Designing an antibody Fv against a PIN domain-containing protein

Target sequence: MPCVLDASAVLCLLFSEKGADMVEARLGDASISVVNYTEVLSKLVDRGLDAEEAIRDLSDLDITVLPVGQEVAEEAARLRGLSKEAGLSLGDRFCLALARGLGVPAVTTDRAWKDIAKSAGIKVELVR

Starting Fv, numbered sequentially along each chain (H: heavy, L: light; target residues have no prefix): VH: QVQLQQSRAELARPGASVKMSCKASGYTSLVLPFQWVKQRPGQALEWIGYIILADGEIKNNQKFKDKATLTADKSSSTAYMQLSSLTSDDSAVYYCARPDRREFYWGQGTTLTVSS VL: DIVLTQSPAILSVTPGDSVSLSCRASQSVGTDLHWYQQRSHESPRLLITYASSLMSGIPSRFSGNGSGTDFTLNINSVETEDFGMYFCQQDYNDPYTFGGGTKLEIK

The predicted pose of the binder on its target:
Amino acid sequence: MPCVLDASAVLCLLFSEKGADMVEARLGDASISVVNYTEVLSKLVDRGLDAEEAIRDLSDLDITVLPVGQEVAEEAARLRGLSKEAGLSLGDRFCLALARGLGVPAVTTDRAWKDIAKSAGIKVELVR
Amino acid sequence: QVQLQQSRAELARPGASVKMSCKASGYTSLVLPFQWVKQRPGQALEWIGYIILADGEIKNNQKFKDKATLTADKSSSTAYMQLSSLTSDDSAVYYCARPDRREFYWGQGTTLTVSS
Amino acid sequence: DIVLTQSPAILSVTPGDSVSLSCRASQSVGTDLHWYQQRSHESPRLLITYASSLMSGIPSRFSGNGSGTDFTLNINSVETEDFGMYFCQQDYNDPYTFGGGTKLEIK
């Protein structure tokens, strides 16, 4: 079943954290928005990789990177009110917006997304 | 397929220093730790510490802080451990190990013998 | 330091038997408890991570359970290649520590 991965889920796998096995099981049919893809790369660079090393680490996962357009950006803006008190970032809202637009679950390590899922009609799978 | 190749067995005298290596072959992410573990015959494994090649972060078991010095060469994917002021208690097999996604790789071990 | 106490120290079994190995922590480690196998003259091999997650390439006859202070490694229908030492290890707190091991030997 297709899904959209949050940056936290991808980082969980890359750092071999608790829940990595659940993320690995979803890779065969997983997508990530270009916004969240950039977020993952930025975290790897913060940890000392250069950009090419970070890109190589991520490319080995074979996750489909999807562009985001104006419609997804507008949906991410519509999620602002529901997500602000839960502390969800702009990147988190892009992940949720893309998942809703595709009609597939969003996969995350953050329990706060469960409440947003109910309110916004978005399926969320928690890995951890 | 990642393999961890450790340097050859060492024979040393008390008071000396030795430096052993652990080289990763194949691609492995530089953000994951190279860990070092000591095993004396008939005793439990002891965690010495780790080094992360991407930024040089080191974490040491306090027990080994003055005994083991961890370094690395990022360009060759090689971690090093220097043991100083050797005593007979330092005679052991020393392993390097590291995670990589759903795998966990161990080197073959380096045997250190400290004798007069 | 968190002390991990393994029992029994030696477990003598016949191939085909099912066994359970115990690891008890001196304080809670949550699920940050990992199981290793070490056959004679070999490097350790990680079997189970985070108490219950089976590593890639490890046979399904191995399983783990527990949380907090009490953990179990199960081997369903022991095979001849399973004989050797089994260690638990925690990485919840510094320093990381290992248990003293359980030797699984042929009866």

All structures and outcomes here were computed, and none was tested by experiment.

Step 1 made the changes H:L30W/H:R101T. H:L30 had rested on L49, while H:R101 had touched L61, paired with E24 and hydrogen-bonded to S16 through its backbone. The variant's predicted affinity came out far behind that of the starting design, which remained the reference, meaning the best design so far. No reliable binding pose emerged, so neither the added bulk nor the lost arginine could be singled out.

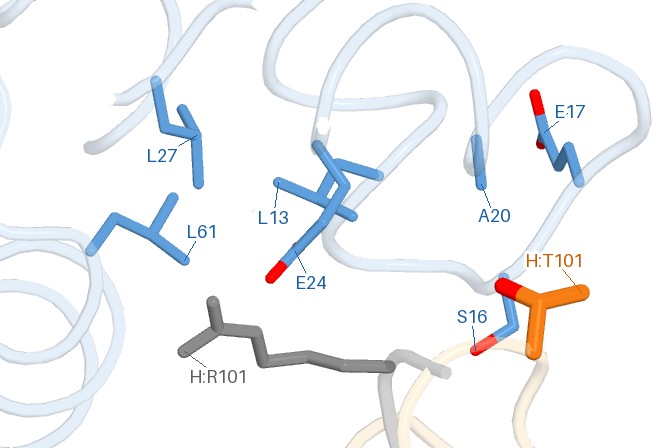
H:R101T laid onto the earlier pose near S16, E24 and L61, with the old side chain gray, the new one orange and target residues blue. The close-ups each come from a single predicted structure, whose polar contacts are dashed; the description keeps to bonds found in a majority of the models.

Step 2 tried H:Y27W/L:S53K. H:Y27 had lain against R56 and D57, hydrogen-bonding to the latter, and L:S53 had hydrogen-bonded to D21. What the pair did to modelled binding was weaken it. The lysine formed a salt bridge with D21, and the tryptophan kept the packing but lost the hydrogen bond. The missing hydroxyl may have mattered, although H:R101 also lost its bond to S16.

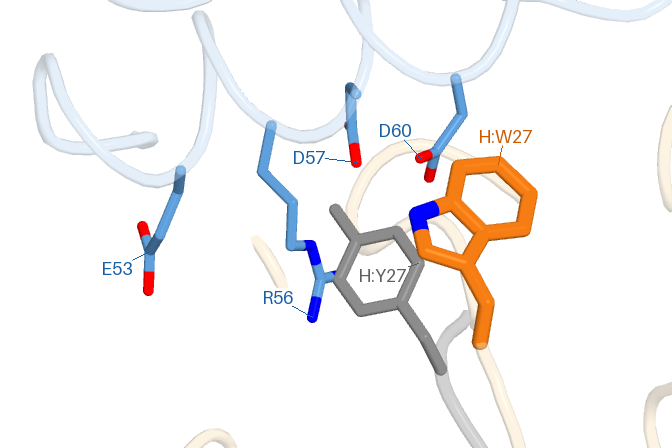
H:Y27W beside R56, D57 and D60.

Step 3 introduced H:D100Q, at a residue that had only grazed S16. This yielded a binder predicted to grip about as firmly as the reference. Glutamine stayed equally peripheral, suggesting that the charge contributed little.

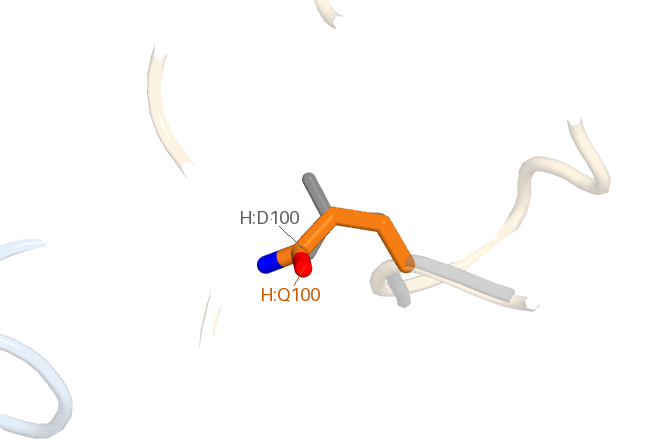
H:D100Q, with no target residue near enough to draw.

Step 4 combined H:L30A/L:D91S. The leucine had leaned on L49, and the aspartate had made no lasting target contact. Set against the reference, the computed affinity came out ahead, and both changes were kept. Alanine scarcely reached L49, serine stayed off the target, and H:K74 lost its hydrogen bond to the G48 backbone, so the contacts did not explain the gain.

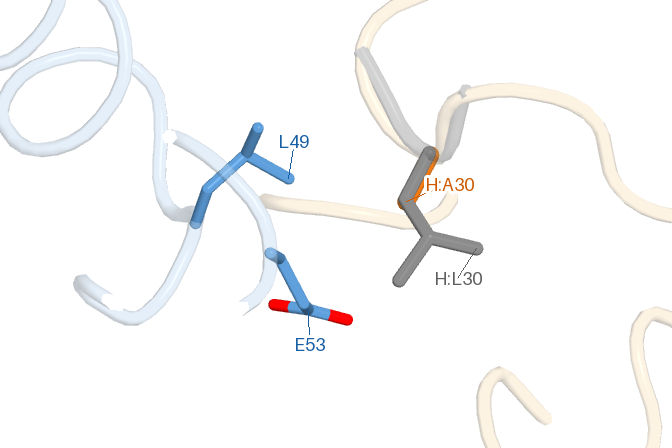
H:L30A beside L49 and E53.

Step 5 tested H:L32I, where leucine had packed against F15. Its predicted effect was to weaken binding. Isoleucine lost F15 and merely brushed L14. Because the two side chains are isomers, the likely cause was shape, as isoleucine branches closer to the backbone.

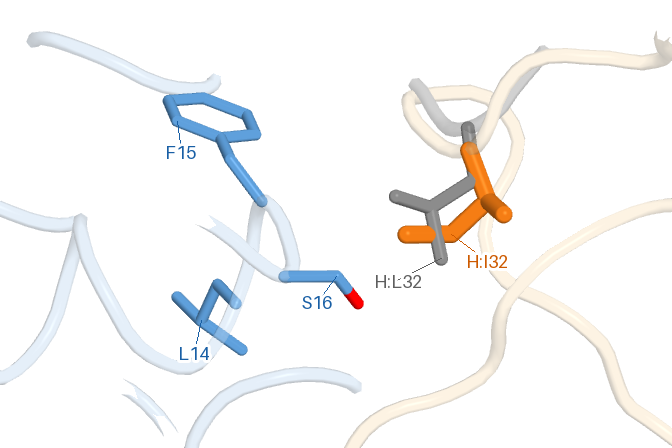
H:L32I beside L14, F15 and S16.

Step 6 made H:R102K, replacing an arginine that had lain along D21 and E24. The resulting binder was expected to hold about as firmly as the reference. Lysine kept only the E24 contact, so arginine's broader tip seemed dispensable.

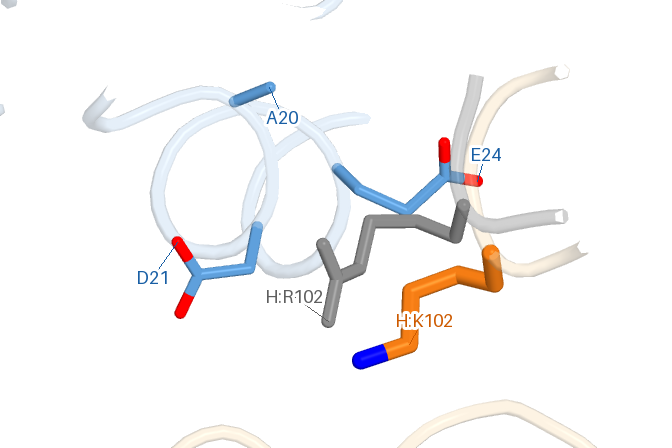
H:R102K beside A20, D21 and E24.

Step 7 paired H:Y27R/L:S53K. The tyrosine had contacted R56 and hydrogen-bonded to D57, and the serine had bonded to D21. Predicted affinity came out roughly even with the reference, which stayed in place. H:R27 formed a salt bridge with D60, as did L:K53 with D21. However, the arginine gave up D57 and sat near the positive R56, which may have cancelled those gains.

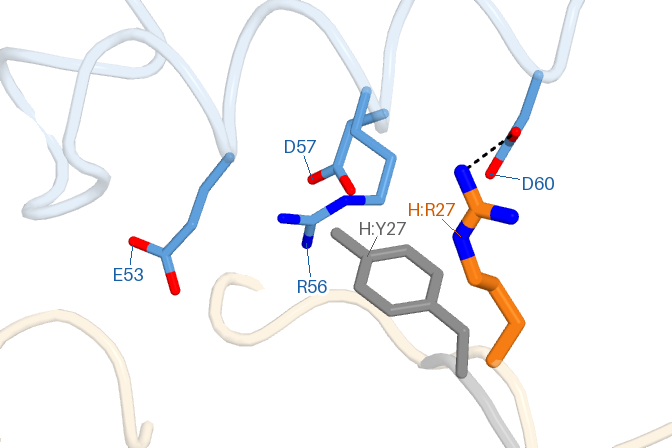
H:Y27R beside R56, D57 and D60.

Step 8 introduced H:E57S, where glutamate had formed a salt bridge with R47. This left modelled binding essentially as it was. Serine made no steady contact, so the bridge was probably worth little, as is common when water competes for the charges.

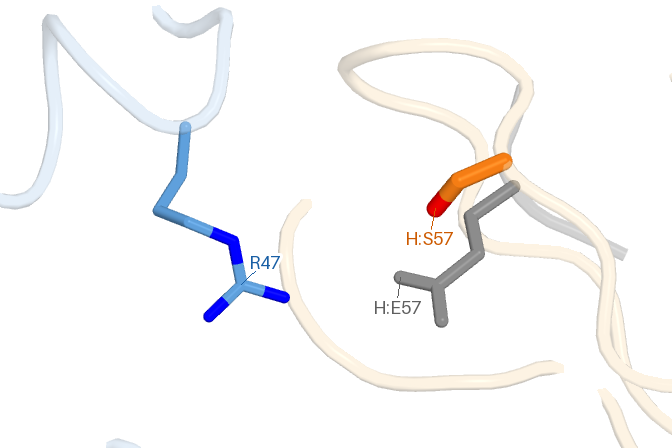
H:E57S beside R47.

Step 9 tried H:R102S/L:T31D. The arginine had rested on D21 and E24, and the threonine had hydrogen-bonded to K18. The pair yielded a binder predicted to grip more firmly, and it became the reference. H:S102 fitted against A20 and D21 and hydrogen-bonded to E24 through both backbone and side chain, while L:D31 formed a salt bridge with K18. Together these apparently outweighed the loss of the H:R101 bridge to E24 and the L:S53 bond to D21.

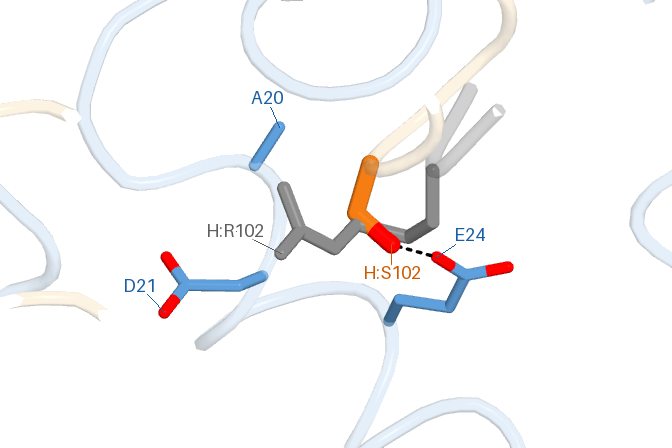
H:R102S beside A20, D21 and E24.

Step 10 made L:S53R, at a serine that by then hardly reached D21. The computed affinity came out ahead of the reference, and the change was carried forward. Arginine paired with D21, hydrogen-bonded to the R128 backbone and packed against K18 despite their like charges. Reaching several partners probably helped. Lysine here had engaged only D21, though it was never tested alone.

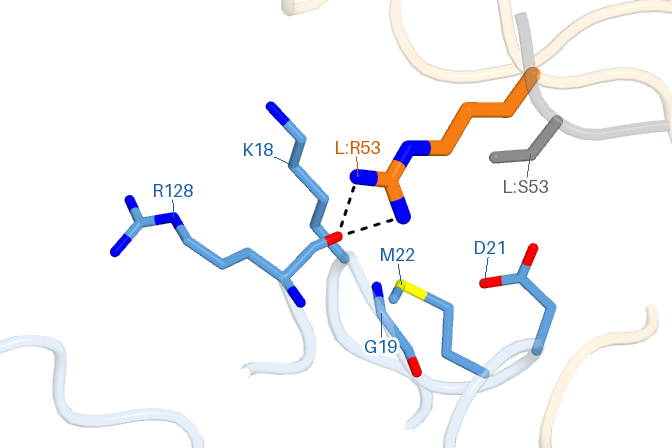
L:S53R beside K18, D21 and R128.

Step 11 combined H:L32N/H:D100H. The leucine had packed against F15, and the aspartate had skimmed S16. What these changes did to predicted binding was strengthen it, and both entered the reference. H:N32 hydrogen-bonded to the L14 backbone, H:H100 lightly touched S16 and D60, and H:R101 regained its bridge to E24. Unlike isoleucine, asparagine may have repaid the loss of F15 with a polar bond, but the histidine could also have contributed.

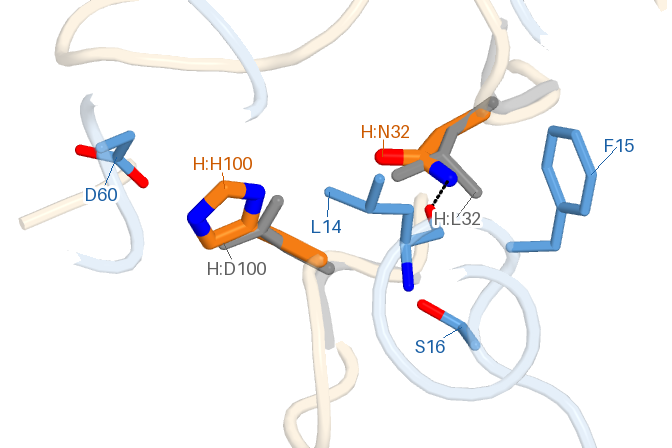
H:L32N/H:D100H beside L14, F15, S16 and D60.

Step 12 tested H:S29A/H:D55W. The serine had hydrogen-bonded to D57, and the aspartate had only brushed R47. This gave a binder modelled to grip far less firmly than the reference. Alanine lost the hydrogen bond, while tryptophan spread over F15, R47 and L49, and H:A54 shifted from G48 to L49. The lost bond, a loop displaced by the large ring, or both could have been responsible.

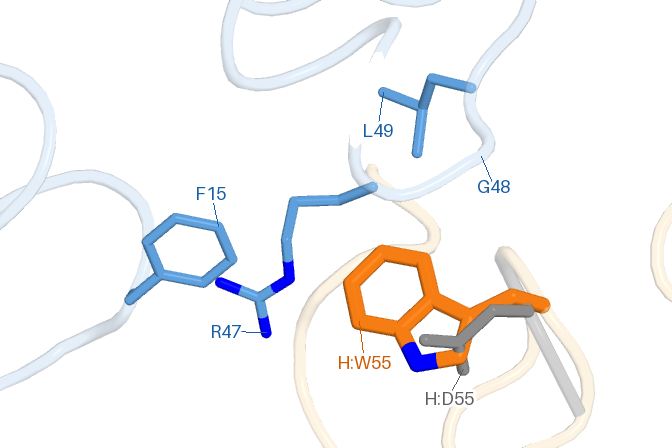
H:D55W beside F15, R47, G48 and L49.

Step 13 made H:S29E/H:V31I. The serine had bonded to D57, and the valine had sat on F15 and L49. Predicted affinity came out about level with the reference, and neither change was kept. Isoleucine additionally reached L14 and L44, whereas glutamate lost the bond to the likewise acidic D57. Better packing may have offset that loss.

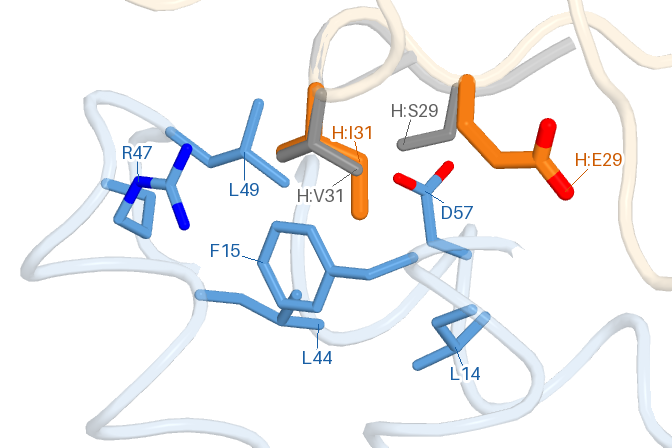
H:S29E/H:V31I beside L14, F15, L44, L49 and D57.

Step 14 tried H:I52V/H:R101Y. H:I52 had grazed R47. H:R101 had packed against L13, E24 and L61, bridged to E24 and D60, and hydrogen-bonded to S16 and the D60 backbone. The pair left computed binding much as it was, and the reference stood. Valine made no steady contact. Tyrosine kept the packing and the backbone bond to S16 without either salt bridge, suggesting that filling this site mattered more than charge.

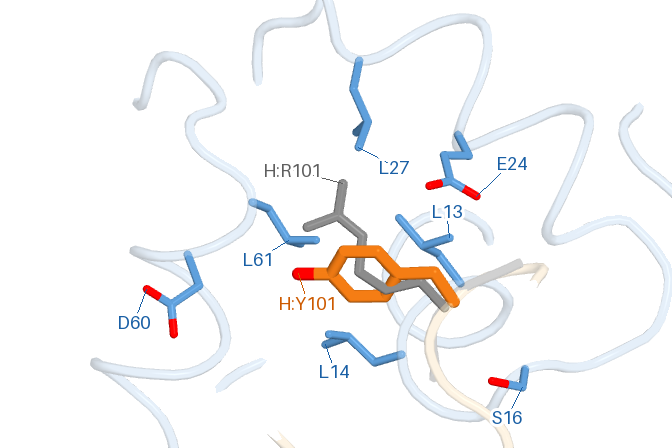
H:R101Y beside L13, S16, E24, D60 and L61.

Step 15 introduced H:H100D/L:R53S, restoring two starting residues. The histidine had skimmed S16 and D60, and the arginine had engaged K18, D21 and R128. The result was a binder expected to hold less firmly than the reference. Serine barely reached D21, aspartate only grazed S16, and H:N32 lost its bond to L14. Given step 10, removing the arginine probably explained at least part of the decline.

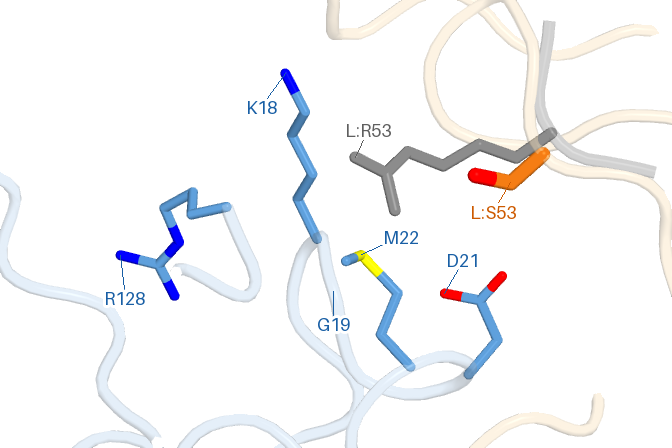
L:R53S beside K18, D21 and R128.

The best design was therefore that of step 11, carrying H:L30A/H:L32N/H:D100H/H:R102S/L:T31D/L:S53R/L:D91S. Its interface was modelled with confidence, and its predicted binding far surpassed that of the start.

Final sequence: VH: QVQLQQSRAELARPGASVKMSCKASGYTSAVNPFQWVKQRPGQALEWIGYIILADGEIKNNQKFKDKATLTADKSSSTAYMQLSSLTSDDSAVYYCARPHRSEFYWGQGTTLTVSS VL: DIVLTQSPAILSVTPGDSVSLSCRASQSVGDDLHWYQQRSHESPRLLITYASRLMSGIPSRFSGNGSGTDFTLNINSVETEDFGMYFCQQSYNDPYTFGGGTKLEIK

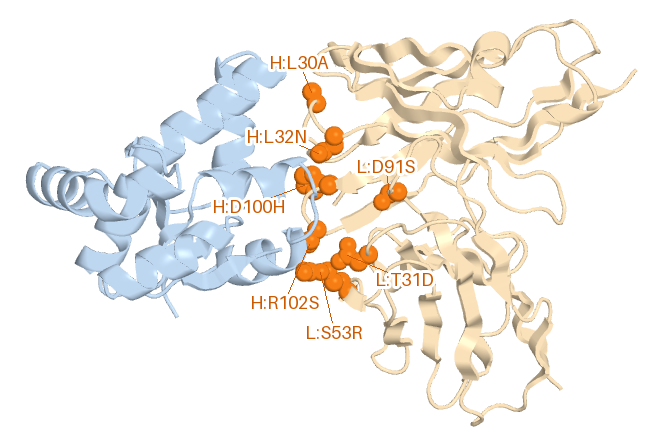
The final complex, with the target pale blue, the binder pale orange and side chains that differ from the start as orange spheres.

Overall, the predictions favored hydroxyl groups at H:27 and H:29 to bond with D57, a hydrophobic residue at H:31 against F15 and L49, and a large side chain at H:101, arginine or tyrosine, across L13, E24 and L61. Around K18 and D21 they favored complementary charges, with aspartate at L:31 and arginine at L:53, the latter being the only gain from a lone change. Small polar residues suited H:32, by the L14 backbone, and H:102, by E24, although each arrived with a partner.

The predictions argued against isoleucine at H:32. Less certainly, because the changes came in pairs, they also discouraged tryptophan at H:27, H:30 or H:55, alanine at H:29 and threonine at H:101. Extra packing or an added salt bridge did not guarantee stronger predicted binding, particularly when a hydrogen bond to D57 was given up.